Designing a nanobody against a Roseovarius DNA primase

An aspartate on one of the target's helices lies within an acidic patch, with glutamates and small alanines nearby. The target is a DNA primase from Roseovarius, or possibly one domain of it, and the binder is a 116-residue nanobody. Every structure and binding outcome here is predicted, and nothing is measured.

Target sequence: MQRIFALALAALVLPGGALADKAADCAATTGIVADAVNERSGGNTQQGAIDVLTSDEGGIEEKYAPAVPMLVEWVYTLPEDQLNDAVAESFSEACLAHD

Starting binder: EVQLQASGGGLVQAGGSLRLSCAASRSIISWYDTGWYRQAPGKQRELVASIDPVGSTKYPDSVKGRFAISRDNAENTVYLQMNSLKPEDTAVYYCNTRRGRKYDFWGQGTQVTVSS

Backbone model:
Amino acid sequence: MQRIFALALAALVLPGGALADKAADCAATTGIVADAVNERSGGNTQQGAIDVLTSDEGGIEEKYAPAVPMLVEWVYTLPEDQLNDAVAESFSEACLAHD
Amino acid sequence: EVQLQASGGGLVQAGGSLRLSCAASRSIISWYDTGWYRQAPGKQRELVASIDPVGSTKYPDSVKGRFAISRDNAENTVYLQMNSLKPEDTAVYYCNTRRGRKYDFWGQGTQVTVSS
Repeated sequence: MQRIFALALAALVLPGGALADKAADCAATTGIVADAVNERSGGNTQQGAIDVLTSDEGGIEEKYAPAVPMLVEWVYTLPEDQLNDAVAESFSEACLAHD
Repeated sequence: EVQLQASGGGLVQAGGSLRLSCAASRSIISWYDTGWYRQAPGKQRELVASIDPVGSTKYPDSVKGRFAISRDNAENTVYLQMNSLKPEDTAVYYCNTRRGRKYDFWGQGTQVTVSS
């Protein structure tokens, strides 16, 4: 279930490009997923997480900023017992597998 | 909570080698920038090696060619191979993983002492 949703979400938010660009895009967006898991696990709200990640403190490159709301929203829909490192690991696997 | 455990320091003669390990409690080091820093008494902490999520590495000129950083994502561990050690490499070595200014995690240091 989580891997299927991660694959579909990765297809919707990733920019197209060469293979080298794909690896960088997947690493960057997976980092956003990991950050969102950390924010939700720490008790932040969905909007609070979006605000932090898109702020100067978040360190996310501007080209990935449009993906933040969608990725955070997705993480905030997950069951609480699934909020662990597997979220980012599954997202990365799905992202790299996407054509 | 991210915990980083640095180990592998010790006393070595000039020209020798050491390998430092930094074990992370979580797999986020796969998606964050991870690096080794050192601090000698009376000096500022300085970067000696970094590796980004796609495996790109950076080194300052003072250690380039002598130090090599690597990462084992399956073991959540980052290594620093230090070769051709010099007395000026004597310092406490720290590992760090970070993303932006918000996410910044440090391990405890491990002492490296290089005798002449």

That aspartate is target D35. Numbering runs sequentially along each chain, not by an antibody scheme. Each candidate adds binder mutations to the parent, the best design so far.

Q: Binder S27 hydrogen-bonds to target D85 and E89, Y32 does so to target D35 and N38, and G100 grazes target E57 to G59. Is S27N/Y32K/G100L a predicted upgrade or downgrade?

A: A large downgrade. No reliable complex emerges. Disturbing both CDR1 hydrogen-bonding residues may be responsible, but the mutations cannot be separated.

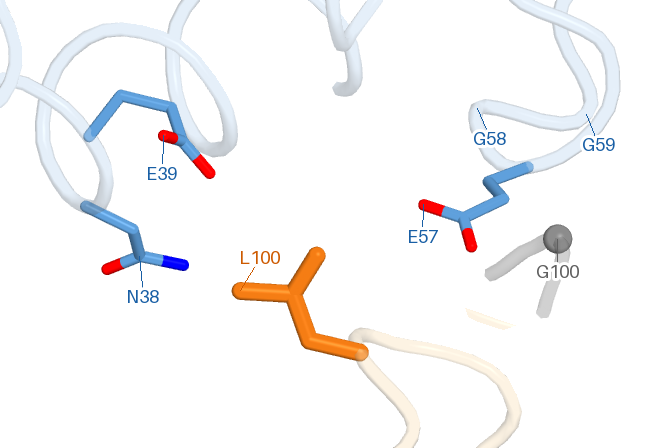
G100L overlaid on the parent's pose near target E57, G58 and G59, with the old side chain gray, the new one orange and target residues blue. Each close-up shows one of several predicted models, with close polar atoms joined by dashes; the text goes by what most predictions agree on, which may be fewer bonds.

Q: Binder S30 has no lasting contact, while Y103 rests against target D35 and L53 and hydrogen-bonds to E39. What is the expected outcome of S30R/Y103F?

A: Binding is likely impaired. R30 only brushes target E89 and S92. F103 lies against target L53 and G58, without the hydroxyl that reached E39, and binder S27 loses a hydrogen bond to target D85. Neither mutation can be blamed alone.

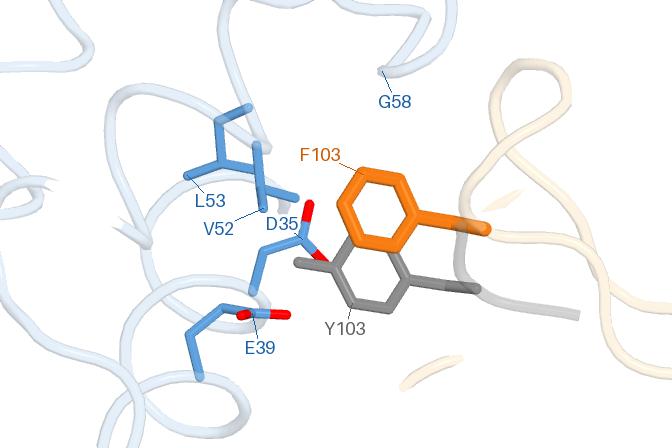
Y103F near target D35, E39, L53 and G58.

Q: Binder R26 forms a salt bridge with target D85 and a hydrogen bond with N38, and Y103 meets target D35, E39 and L53. What happens to predicted affinity with R26Y/Y103M?

A: It falls sharply, and the binder finds no convincing placement. Losing a charge pair and an aromatic ring together probably costs too much.

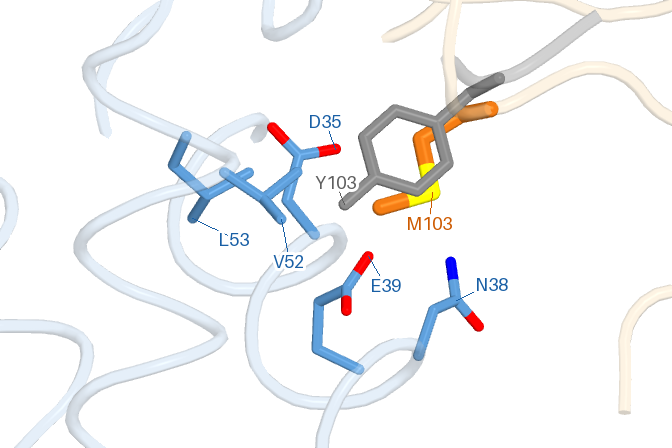
Y103M near target D35, N38, E39 and L53.

Q: Binder S27 hydrogen-bonds to target D85 and E89, and Y32 to target D35 and N38. True or false: S27A/Y32G is predicted to favor binding.

A: False; it strongly disfavors it. A27 on the binder hardly reaches its former partners, and G32 keeps no stable contact. Both hydroxyls are gone, which suggests that these polar links help hold CDR1 down.

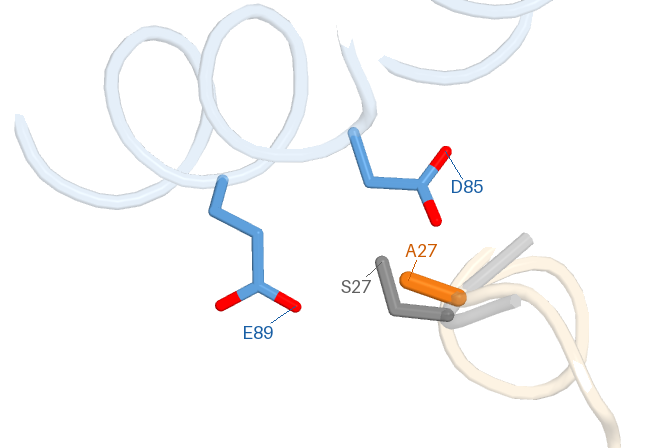
S27A beside target D85 and E89.

Q: Binder R26, R99 and K102 form salt bridges with target D85, D35 and E39, respectively. What is the modelled consequence of R26N/R99V/K102R?

A: Decline, and a steep one. The complex is too uncertain to read. Removing two positive charges that face acids is a plausible cause, although K102R keeps its charge.

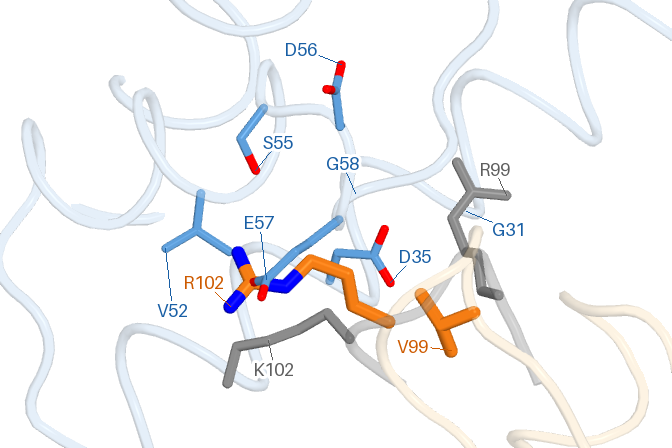
R99V and K102R overlaid on the parent's pose near target G31, D35, V52 and E57.

Q: Binder W31 covers target T30, A88 and S92. R99 pairs with target D35 and bonds to the A28 backbone, and K102 pairs with target E39. Is W31H/R99K/K102Y a predicted upgrade or downgrade?

A: A large downgrade. K99 still pairs with target D35, but H31 contacts only target T30 and G31, and Y102 loses the bridge to E39. Binder R26 and S27 also lose polar links, so the damage seems spread across both loops.

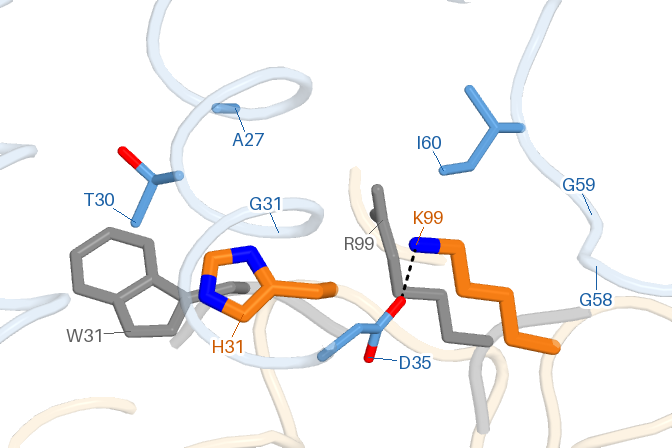
R99K and W31H near target T30, G31, D35 and G59.

Q: Binder I28 grazes target A34 and D85, while Y32 and R99 both engage target D35. What is the expected outcome of I28K/Y32H/R99Q?

A: Binding is likely much impaired, with no dependable pose. Changing two partners of target D35 at once may be the trouble.

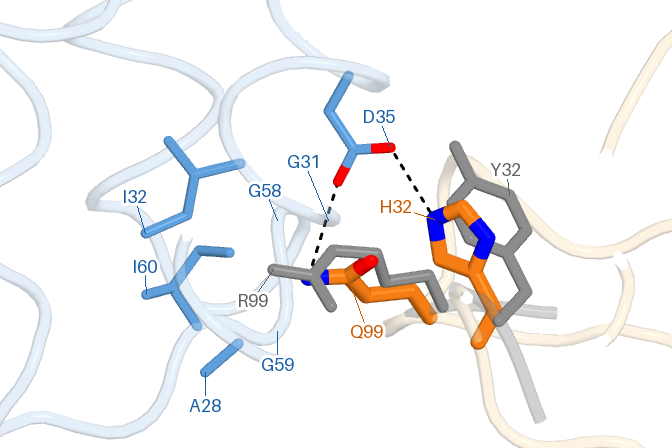
R99Q and Y32H near target G31, I32 and D35.

Q: Binder P53, in CDR2, skims target A27, and Y103 meets target D35, E39 and L53. What happens to predicted affinity with P53G/Y103F?

A: It rises, and this candidate becomes the parent. G53 still skims target A27 and F103 only brushes N38, but CDR1 gains packing: S27 against target E89, W31 against A27 and Y32 against A34. Glycine's flexibility may let the binder settle differently. Y103F also appeared in a losing candidate, so context seems to matter, and neither mutation earns sole credit.

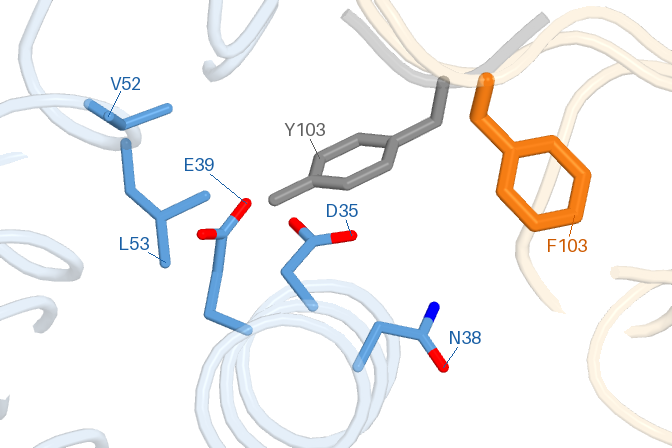
Y103F near target D35, N38, E39 and L53.

Q: Binder R99 now pairs with target D35 and hydrogen-bonds to the backbone of target G31. True or false: R99M is predicted to favor binding.

A: False; it strongly disfavors it. This mutation alone leaves no credible complex. Methionine is long like arginine but cannot donate a side-chain hydrogen bond, so target D35 probably needs a polar partner here.

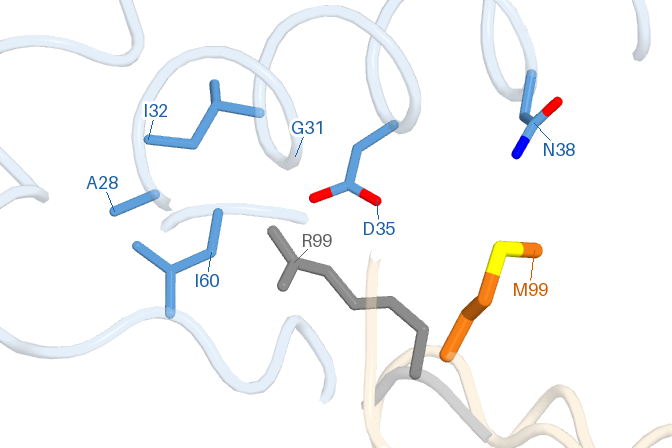
R99M overlaid on the parent's pose near target G31, I32 and D35.

Q: Binder W31 spans target A27, T30, A88, E89 and S92, Y32 bonds to target D35 and N38, and G100 grazes target E57 to G59. What is the modelled consequence of W31Q/Y32N/G100H?

A: Decline, a severe one. No trustworthy pose remains. Smaller amides probably cannot fill the space of two aromatic rings, and histidine may crowd the target's loop.

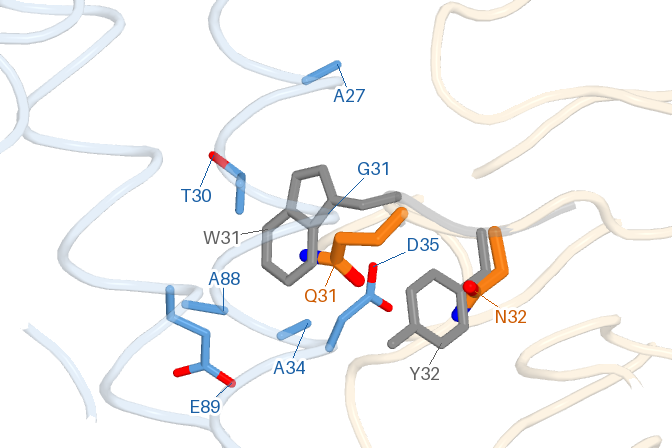
W31Q and Y32N overlaid on the parent's pose near target T30, D35, A88 and E89.

Q: Binder W31 makes that same broad contact, and V54 rests on target A24. Is W31F/V54I a predicted upgrade or downgrade?

A: A large downgrade. F31 keeps target T30, A88 and S92 but loses A27 and E89, while I54 only skims target A24 and A27. The smaller ring may span the helices poorly, though the branched isoleucine could share the blame.

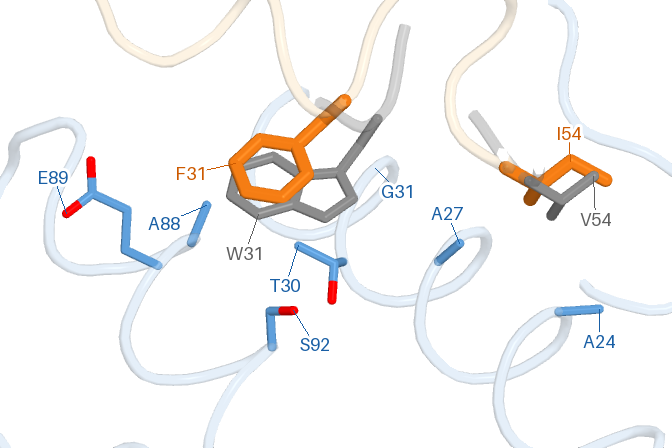
W31F and V54I near target A24, A27, T30, A88 and S92.

Q: In this parent, binder K102 makes a salt bridge with target E39. What is the expected outcome of K102R?

A: Binding is likely improved, and the mutation is carried forward. R102 bridges both target E39 and E57, lies against V52 and makes a backbone hydrogen bond with E57. Binder F103 also settles onto target D35 and N38. Arginine's broad charged group appears to serve two glutamates where lysine served one, which suggests the other mutations sank the earlier candidate containing it.

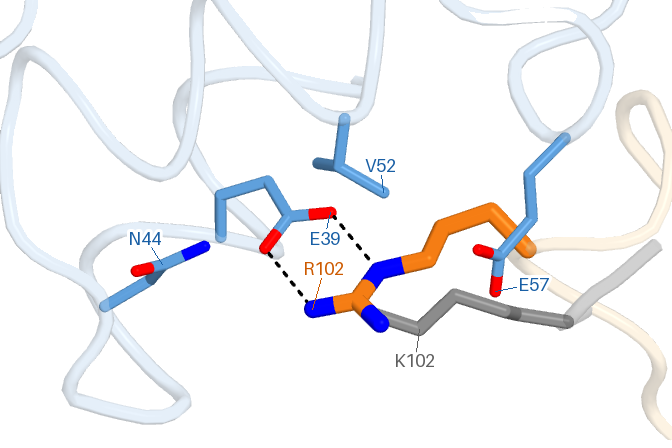
K102R near target E39, N44, V52 and E57.

Q: Binder V54 rests on target A24. What happens to predicted affinity with V54L?

A: It holds about steady, and the parent stays. L54 reaches target A27 as well as A24, but binder R99 loses a hydrogen bond to the target's A28 backbone. This alanine patch seems to accept leucine without rewarding it.

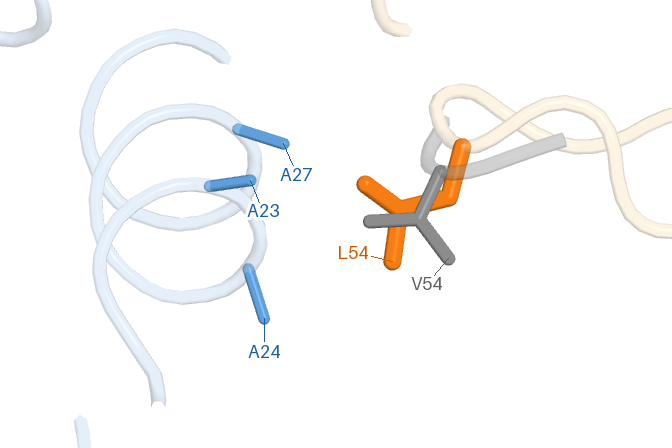
V54L beside target A23, A24 and A27.

Q: Binder S27 bonds to target D85 and E89, Y32 bonds to target D35 and N38, and F103 lies against target D35, N38 and E39. True or false: S27E/Y32L/F103Y is predicted to favor binding.

A: False; it strongly disfavors it, leaving no believable pose. Glutamate would face two acids, and leucine cannot replace tyrosine's hydrogen bonds. Either could explain the result.

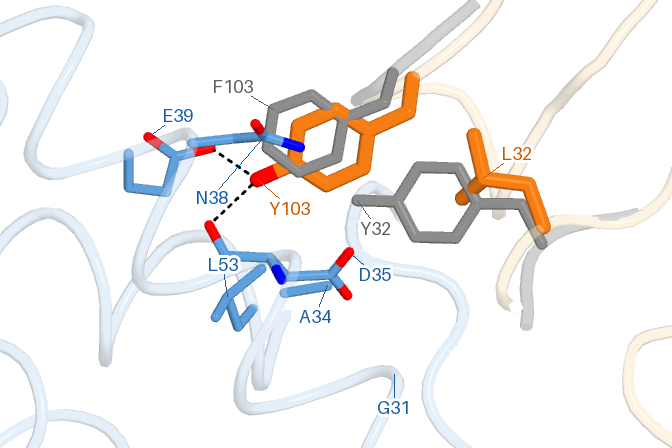
F103Y and Y32L near target A34, D35, N38 and E39.

Q: Binder R26 pairs with target D85 and hydrogen-bonds to N38. What is the modelled consequence of R26I?

A: Decline, by a wide margin. I26 merely grazes target N38, and binder S27 loses its hydrogen bonds to target D85 and E89. This single mutation suggests that the arginine anchors the neighboring part of CDR1 too.

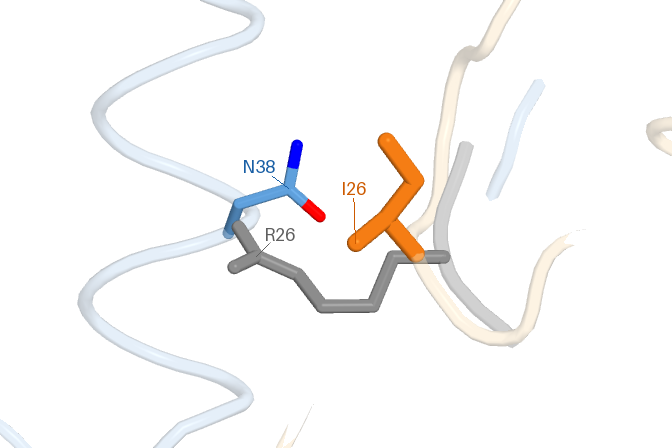
R26I near target N38, with the old binder overlaid on the new pose.

Q: Binder I28 grazes target A34 and D85, S30 has no lasting contact, and R99 pairs with target D35 and bonds to the A28 backbone. Is I28L/S30R/R99N a predicted upgrade or downgrade?

A: An upgrade, and all three mutations are kept. N99 hydrogen-bonds to target D35, L28 and R30 touch the target only lightly, and binder V54 gains target A23. A short polar side chain can apparently stand in for the salt bridge, but the contacts do not reveal which mutation brings the gain.

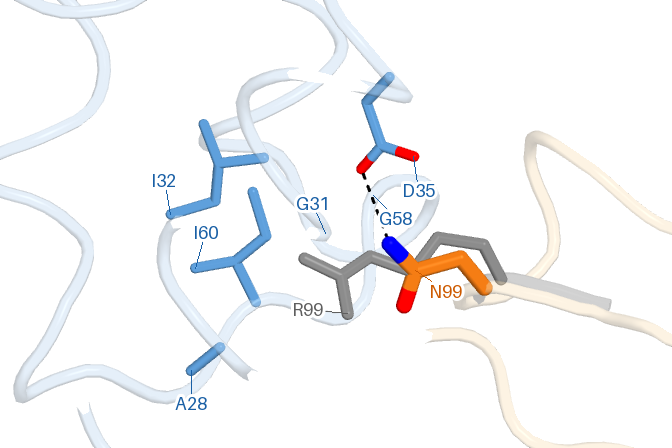
R99N near target G31, I32 and D35.

The best design carries I28L/S30R/P53G/R99N/K102R/Y103F. It has a confidently modelled interface and is predicted to bind far better than the starting binder.

Final binder: EVQLQASGGGLVQAGGSLRLSCAASRSLIRWYDTGWYRQAPGKQRELVASIDGVGSTKYPDSVKGRFAISRDNAENTVYLQMNSLKPEDTAVYYCNTRNGRRFDFWGQGTQVTVSS

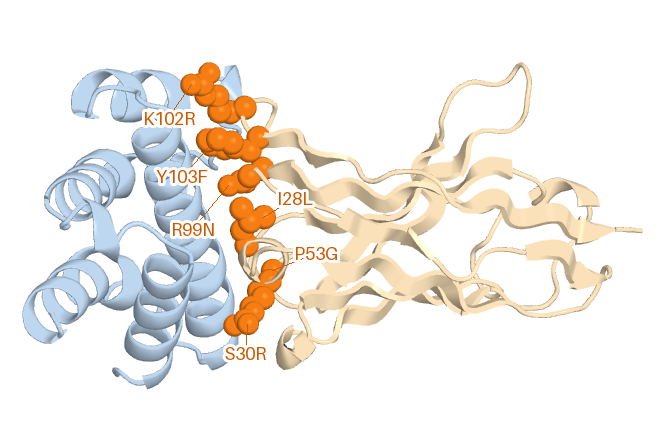
The whole final complex, with the target pale blue, the binder pale orange and side chains that differ from the start as orange spheres.

For this target, the predictions favor a binder that answers acids with positive charges and hydrogen-bond donors. The clearest cases are arginine at binder position 26, facing target D85 and N38, and arginine at 102, between target E39 and E57. Position 99 needs a polar partner for target D35: arginine and asparagine both serve, while methionine does not, and lysine and glutamine appear only in losing combinations.

The predictions also favor keeping binder S27 against target D85 and E89, the broad ring of W31 across the helices, and Y32 on target D35 and N38, though these were changed only alongside other positions. Binder F103 supplies aromatic packing, and valine or leucine suits position 54. They argue against greasy replacements for the polar anchors, smaller side chains at 31 and 32, and probably a negative charge at 27.